Q: What chemical problem does this site pose?

A: The target is a putative acetyltransferase from Eubacteriales. Its site is a helical stretch and adjoining loop where small hydrophobic patches lie among polar side chains, so a binder must cover the former while satisfying the latter. Every structure and binding effect described here is computed, not measured.

Q: The target sequence is: MEFRYEAERIYLTDDHGRMAAEITFHQRSDRAMSIDHTYVSPELQGRGVAADLVKAAADRFRARGLKAVPVCSYAVKWFAQHPEEQDLLKNPSV

The starting binder, a nanobody, is: QVQLVESGGGLVQAGGSLRLSCAASGFTNPILLMAWYRQAPGKEREWVAAIIISNGETKYADSVKGRFTISRDNAKNTVYLQMNSLKPEDTAVYYCYVYTDRVYWGQGTQVTVSA

Co-folded model of the target and the binder:
């Protein structure tokens, strides 16, 4: 399966063309992307799809020079388990 | 109120050792990761080492693997960085870093390694 990319989400469809997994995000005014929601259908759970979605979003933000703010609980945990990706997180304003 | 207090920095000759400490207090949300970063003069801040709180796994930047060890005292909520075989290139301000659902930085402690 290959990811499909839109301005505010990355998603997968199943063999019937139905949305089966997604990560959604929106751009904040401070050049950071808020990672708002992840969903993986029951049929795809346990296969690492949510982690792949967060990684794909992170790679896209990095390529565009944007930082990330993980709001969705899955994304919060993903960054906690990937210290090498912590540089993508938005620093608090000083 | 959140506080991160670093200690243990100083001047040491190349080949020597130092142990940094960071005492974390005042957190109301669970700490998910504790780490050390460093910033040399004129350079960008870079990641050095991290400990993942959920499973105790440690990870290191390539430049310090085999020489530095991160550890944590769960009872004291304190993270340590044992730095052995120090090189002049390790000279930097070292920052304690804590991640919950957002990031927190310590004030930094200077480490200077003389040739």
């Amino acid at each position: 399966m290959e990811f499909r990319y839109e301005a505010e989400r990355i998603y997968l469809t199943d063999d019937h063309g139905r949305m089966a997994a997604e990560i959604t995000f929106h751009q904040r005014s401070d050049r950071a992307m808020s990672i708002d929601h992840t969903y993986v259908s029951p049929e795809l759970q346990g296969r690492g799809v949510a982690a792949d979605l967060v990684k794909a979003a992170a790679d896209r933000f990095r390529a565009r020079g944007l930082k990330a703010v993980p709001v969705c609980s899955y994304a919060v945990k993903w960054f906690a388990q990937h210290p090498e990706e912590q540089d993508l997180l938005k620093n608090p304003s000083v | 109120q959140v506080q991160l207090v670093e200690s243990g920095g100083g001047l040491v000759q190349a080949g020597g050792s130092l142990r940094l400490s960071c005492a974390a207090s005042g957190f109301t949300n669970p700490i998910l990761l504790m780490a050390w970063y460093r910033q040399a003069p004129g350079k960008e801040r870079e990641w050095v080492a991290a400990i993942i709180i959920s499973n105790g796994e440690t990870k290191y930047a390539d430049s310090v693997k085999g020489r530095f060890t991160i550890s944590r005292d769960n009872a004291k909520n304190t993270v340590y960085l044992q730095m052995n075989s120090l090189k002049p290139e390790d000279t930097a301000v070292y920052y304690c870093y804590v991640y919950t659902d957002r990031v927190y930085w310590g004030q930094g402690t200077q480490v200077t390694v003389s040739a």

How do they meet?

A: Numbering runs sequentially along each chain; residues cited here from 70 to 92 are the target's, and all others are the binder's. CDR1 lies against A80 and P83, CDR2 against Q81, P83 and E84, and CDR3 reaches from V76 to P92.

Q: In CDR3, D101 rests on target V76. Does D101G tighten or loosen the modelled complex?

A: It tightens it, and is carried forward. G101 only grazes P70 and V76, while binder S54 gains a hydrogen bond to Q81. Removing a carboxylate from beside a hydrophobic side chain may be the benefit.

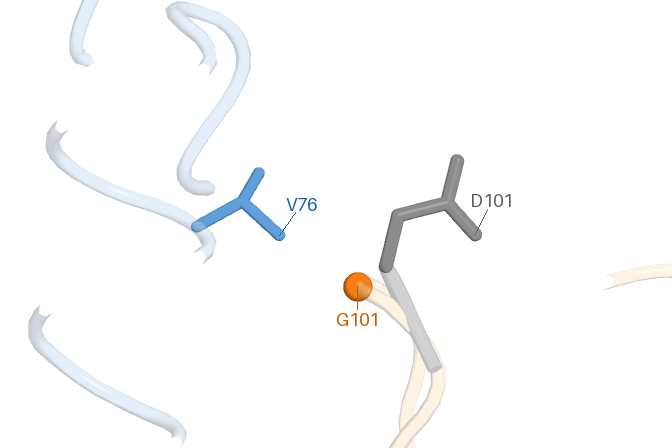
D101G beside target V76, with the old side chain gray, the new one orange and target residues blue. Here and below, any dashes link polar atoms that lie close in one sampled model; the discussion ignores those that don't recur across predictions.

Q: K59, in CDR2, hydrogen-bonds to the target's Q81 backbone and lies against P83. Does K59I improve predicted affinity?

A: No, predicted affinity drops. The pose shifts, with I59 against K77 and Q81. Despite new contacts elsewhere, binder L32 leaves A80, and L33 and W47 leave P83. Isoleucine cannot donate lysine's hydrogen bond, which may anchor the original pose.

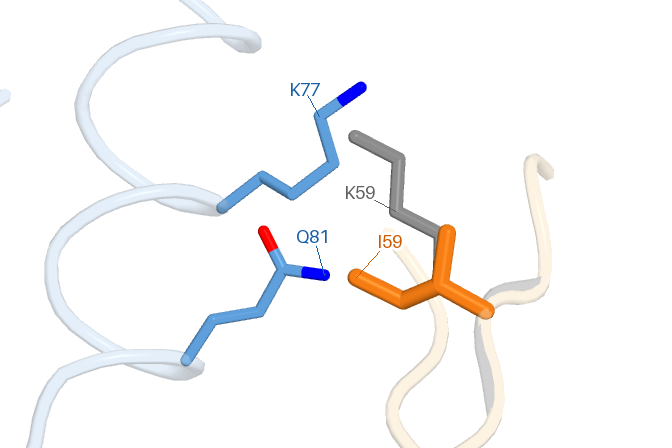
K59I near target K77 and Q81, with the old binder laid onto the new pose.

Q: Is K59D, replacing that same lysine, predicted to bind more strongly?

A: No, it appears to bind more weakly. D59 forms a salt bridge with target K77 and a hydrogen bond to Q81, but the pose shifts and the same packing on A80 and P83 is lost. The new polar contacts apparently do not compensate.

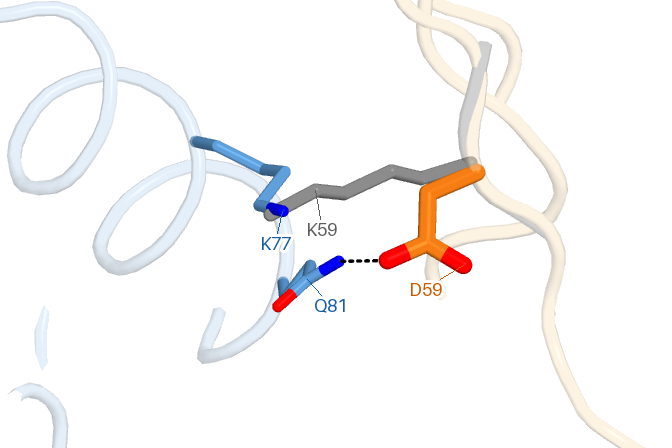
K59D near target K77 and Q81, with the old binder laid onto the new pose.

Q: I52, also in CDR2, covers target Q81 and P83, alongside K59. How does I52D/K59R fare against the best design so far?

A: It fares far worse in the prediction. R59 keeps lysine's contacts, but D52 hardly reaches Q81, and the binder's L32 and S54 lose their contacts. Suspicion falls on lost packing at 52, though neither change is isolated.

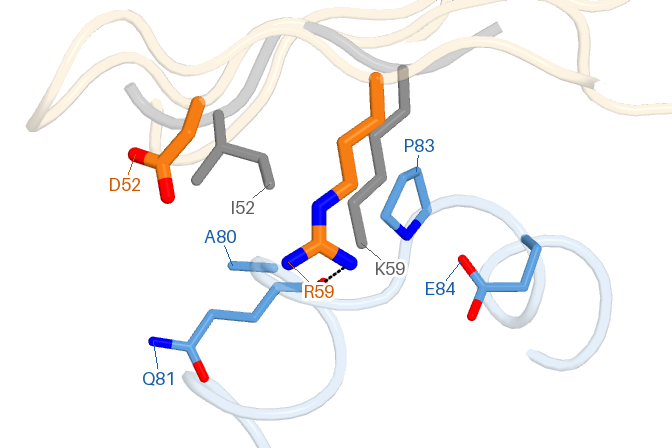
I52D/K59R among target A80, Q81, P83 and E84.

Q: Is I52L, at that same spot over Q81 and P83, neutral for binding?

A: No, it is predicted to be detrimental. Leucine covers the same target residues, although binder S54 loses its hydrogen bond to Q81. Isoleucine's branching may fit better, but the contacts explain little.

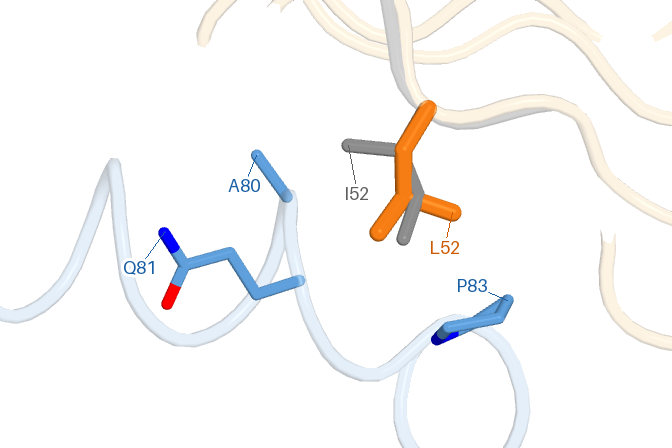
I52L near target A80, Q81 and P83.

Q: Y99, in CDR3, hydrogen-bonds to the target's V76 backbone and nestles among V76, F79, A80, Q86 and L89. Does Y99L tighten or loosen the complex?

A: It greatly loosens the modelled complex, and no reliable pose emerges. Leucine lacks both the broad ring and the hydroxyl, so this hollow probably needs more than hydrophobicity.

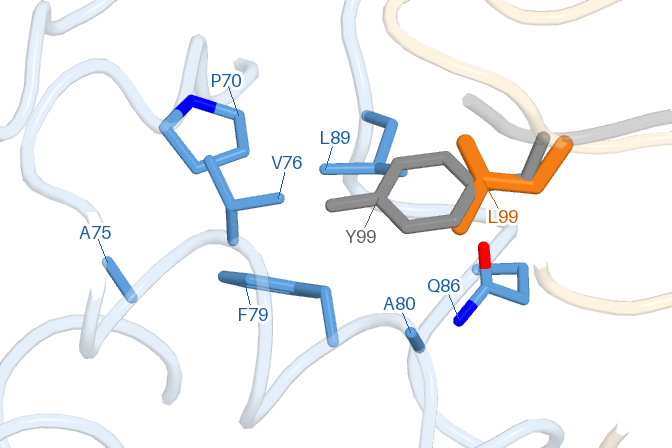
Y99L among target P70, A75, V76, F79, A80, Q86 and L89.

Q: Further along CDR3, R102 has no lasting contact, and V103 sits on target L89 and P92. Does R102K/V103I improve affinity?

A: Yes, predicted affinity improves, and both changes are kept. K102 rests against N91, while I103 covers L89 and K90 and hydrogen-bonds through its backbone to N91. Binder W105 loses its own bond to N91. The pair may fit the target loop more closely, but neither can take sole credit.

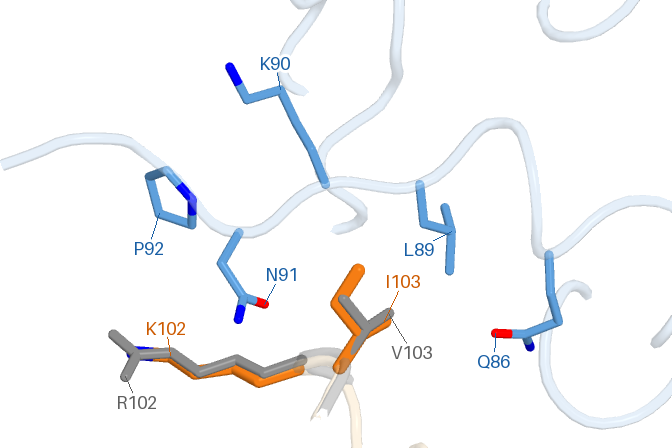
R102K/V103I near target Q86, L89, K90, N91 and P92.

Q: Y99 fills its hollow beside target F79, and G101 skims P70 and V76. Is Y99E/G101W predicted to bind more strongly?

A: No, it appears to bind far more weakly, with no dependable pose. Glutamate would bring charge into a largely hydrophobic hollow, and tryptophan may crowd the loop. Their effects cannot be separated.

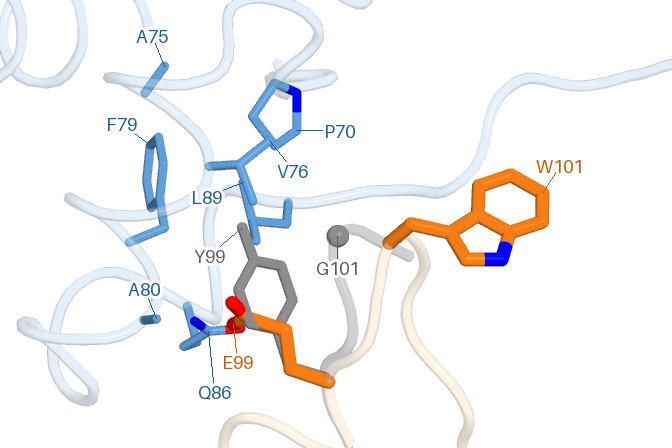
Y99E/G101W laid onto the earlier design's pose, near target V76, F79, A80, Q86 and L89.

Q: L32, in CDR1, touches target A80, and K102 touches N91. How does L32F/K102S fare?

A: It fares worse in the model. F32 reaches V76 as well as A80, but S102 makes no lasting contact. Binder I103 loses its backbone bond to N91, while W105 regains its bond there. Rearrangement along the target loop may outweigh the extra packing.

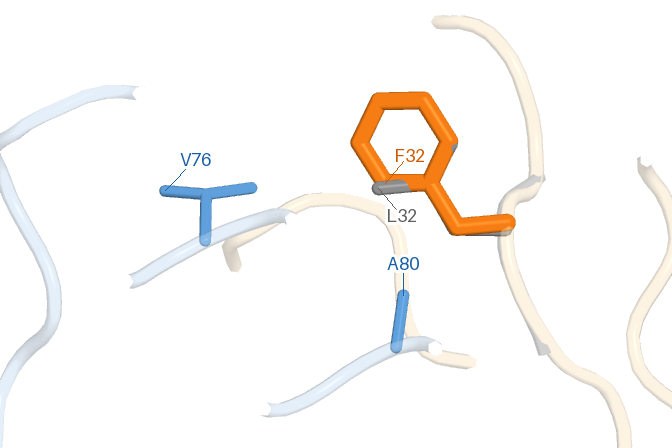
L32F beside target V76 and A80.

Q: K102 meets target N91, while I103 covers L89 and K90 and bonds to N91. Is K102E/I103G neutral?

A: No, it is predicted to be highly detrimental. E102 finds no steady partner, G103 scarcely meets N91, and binder L33 and Y99 lose packing on A80 and V76, respectively. Glycine probably leaves L89 uncovered and CDR3 more flexible, though glutamate may contribute.

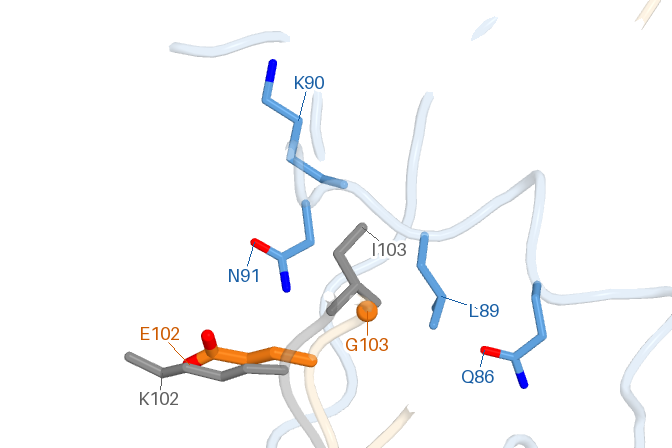
K102E/I103G near target Q86, L89, K90 and N91.

Q: From those same starting contacts, does K102E/I103P tighten or loosen the complex?

A: It loosens the modelled complex, though less than the glycine version. E102 only brushes target P92, while P103 covers L89, K90 and P92 without the backbone bond to N91. Since both variants carry E102, the comparison suggests that proline suits this patch better than glycine.

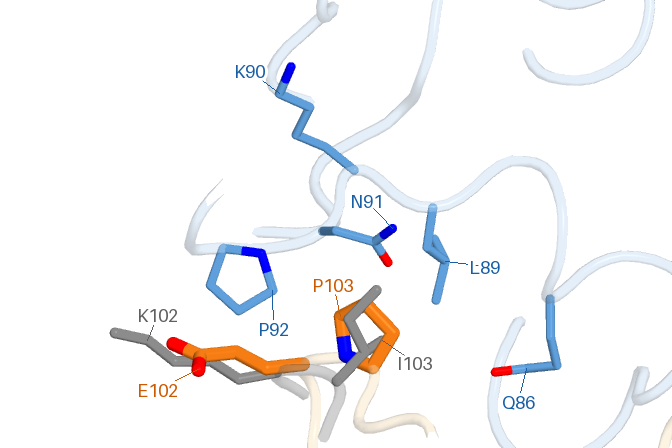
K102E/I103P near target Q86, L89, K90, N91 and P92.

Q: S54, in CDR2, now has no steady contact with the target. Does S54D improve affinity?

A: No, predicted affinity is about steady, and serine stays. D54 only grazes target Q81, so its charge probably remains in water at the interface edge.

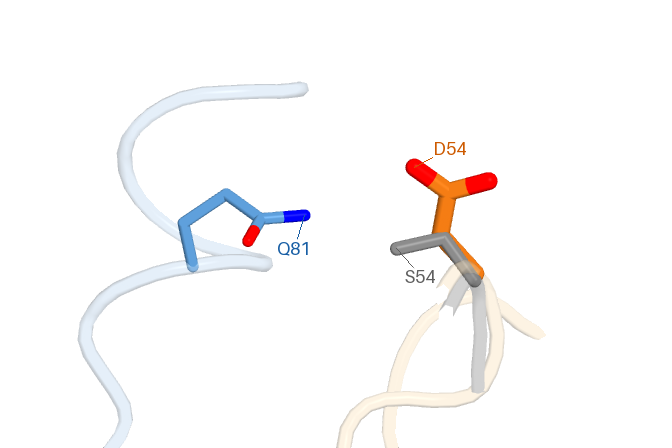
S54D beside target Q81.

Q: I52 currently leans on target Q81, and K102 on N91. Is I52N/K102D predicted to bind more strongly?

A: No, it appears weaker. N52 hydrogen-bonds to the A80 backbone and binder K59 gains a salt bridge with E84. However, D102 has no stable contact, L32 leaves A80, and I103 loses its bond to N91. The polar gains seem not to repay these losses.

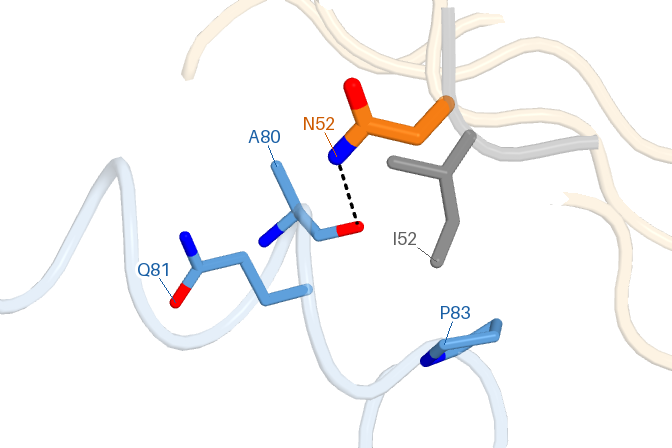
I52N near target A80, Q81 and P83.

Q: Y97, in CDR3, packs against target Q86 and hydrogen-bonds to it. I103 holds L89, K90 and N91. How does Y97L/I103P fare?

A: It is predicted to fare better, and both changes are carried forward. L97 still touches Q86, and P103 covers L89 and K90, though both positions lose their hydrogen bonds. Binder L33 now reaches Q86, and framework Y37 bonds to the backbone of P83 and E84. The smaller leucine may let the framework settle closer while proline stiffens CDR3, but neither change is tested alone.

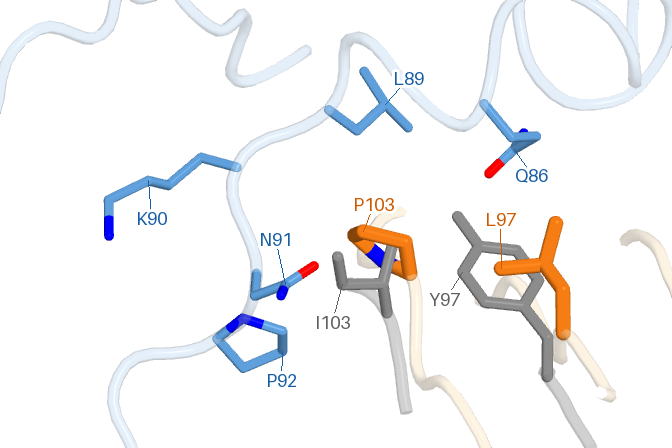
Y97L/I103P near target Q86, L89, K90, N91 and P92.

Q: With L97 on target Q86 and P103 on L89 and K90, is L97Y/P103G neutral?

A: No, the model finds it highly detrimental. Y97 recovers its hydrogen bond to Q86, and the G103 backbone bonds to N91. Yet position 103 loses its packing, binder L33 leaves A80, and Y37 loses bonds to the E84 and Q86 backbone. Again, glycine probably leaves the target loop poorly covered.

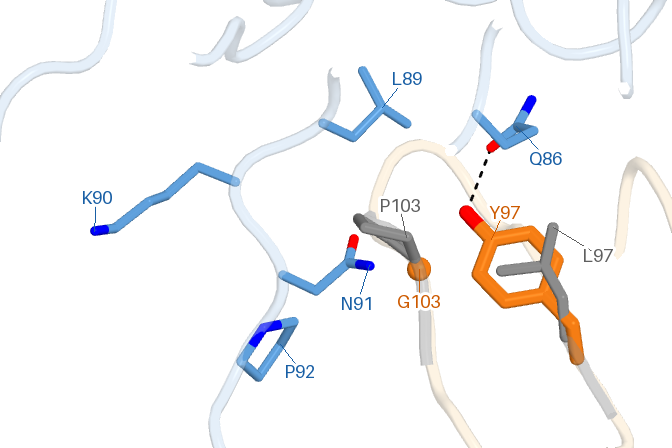
L97Y/P103G near target Q86, L89, K90, N91 and P92.

Q: L32 contacts target A80, and L97 contacts Q86. Does L32M/L97S tighten or loosen the complex?

A: It loosens the predicted complex. M32 extends to V76, but S97 has no persistent contact, and binder Y37 loses bonds to the backbone of E84, Q86 and D87. Serine may be too small to support that region, although methionine's part is unresolved.

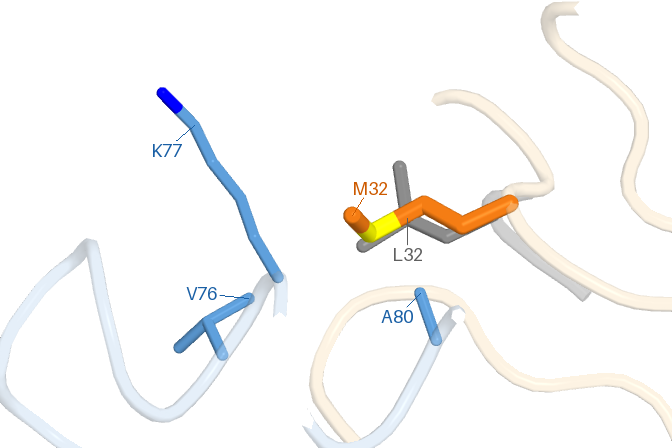
L32M near target V76, K77 and A80.

Q: I52 lies on target Q81, and Y104, in CDR3, on P92. Does I52T/Y104G improve affinity?

A: No, computed affinity drops. T52 just brushes A80, and G104 has no steady contact. Binder L33 also leaves A80, and P103 leaves K90. Both changes remove hydrophobic surface, so either could be responsible.

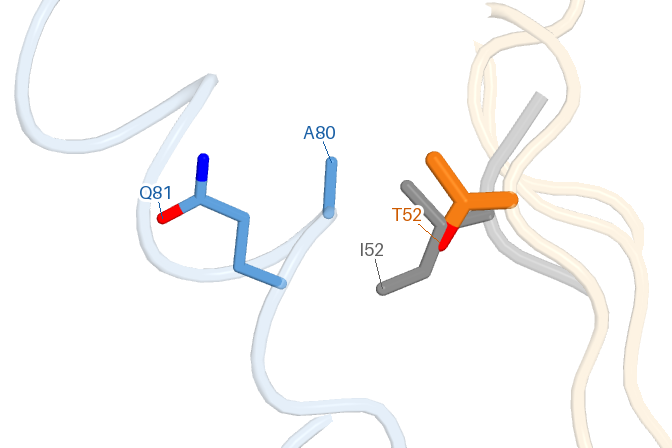
I52T near target A80 and Q81.

Q: K102 now rests on target P92. Is K102N predicted to bind more strongly?

A: No, it appears comparable, and lysine stays. N102 also rests on P92, suggesting that positive charge is dispensable here.

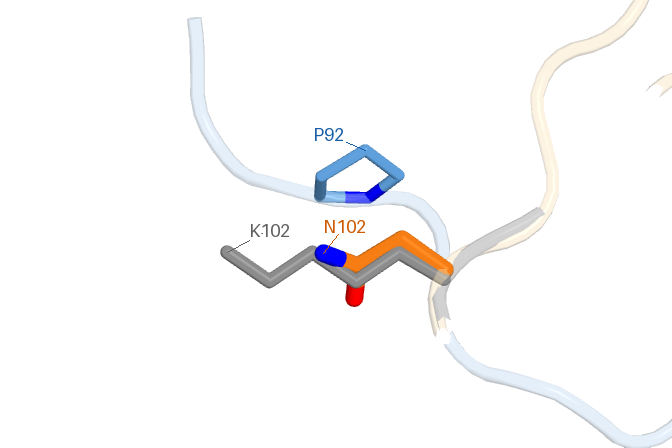
K102N beside target P92.

Q: K59 still bonds to the target's Q81 backbone and lies along P83. How does K59Y fare?

A: It fares far worse in the prediction, yielding no trustworthy pose. A rigid ring probably cannot reproduce the reach and hydrogen-bond geometry of lysine's flexible chain.

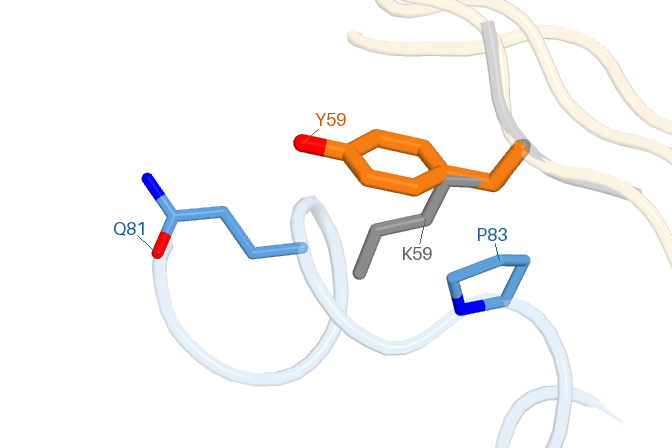
K59Y laid onto the earlier design's pose, near target Q81 and P83.

Q: Which design is best overall?

A: The one carrying Y97L/D101G/R102K/V103P relative to the start. It is predicted to bind far better than the starting nanobody, with a confidently modelled interface.

Its sequence is: QVQLVESGGGLVQAGGSLRLSCAASGFTNPILLMAWYRQAPGKEREWVAAIIISNGETKYADSVKGRFTISRDNAKNTVYLQMNSLKPEDTAVYYCLVYTGKPYWGQGTQVTVSA

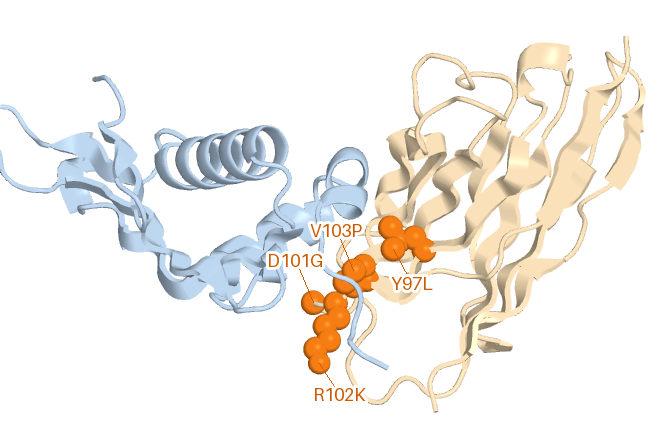
The final complex, with the target pale blue, the binder pale orange and side chains that differ from the start as orange spheres.

Q: What does this target want from a binder?

A: The predictions favor tyrosine at binder 99, filling the hollow by target F79, A80 and L89 and bonding to the V76 backbone. They favor lysine at 59 to reach the Q81 backbone, and isoleucine at 52 against Q81. Binder L32, L33, W47 and A50 cover the surface around A80 and P83, while Y37 bonds to the target backbone between P83 and D87.

In CDR3, they favor glycine over aspartate at 101, and leucine at 97 paired with proline at 103, covering target Q86, L89 and K90. Y104 and W105 meet P92 and N91. There is some freedom at the edges, where aspartate at 54 and asparagine at 102 make little predicted difference.

The predictions argue against replacing Y99 or K59, and against variants with polar residues at 52 or glycine at 103, though the evidence for those last two comes from combined changes. A new hydrogen bond or salt bridge seems a poor trade when it costs existing packing.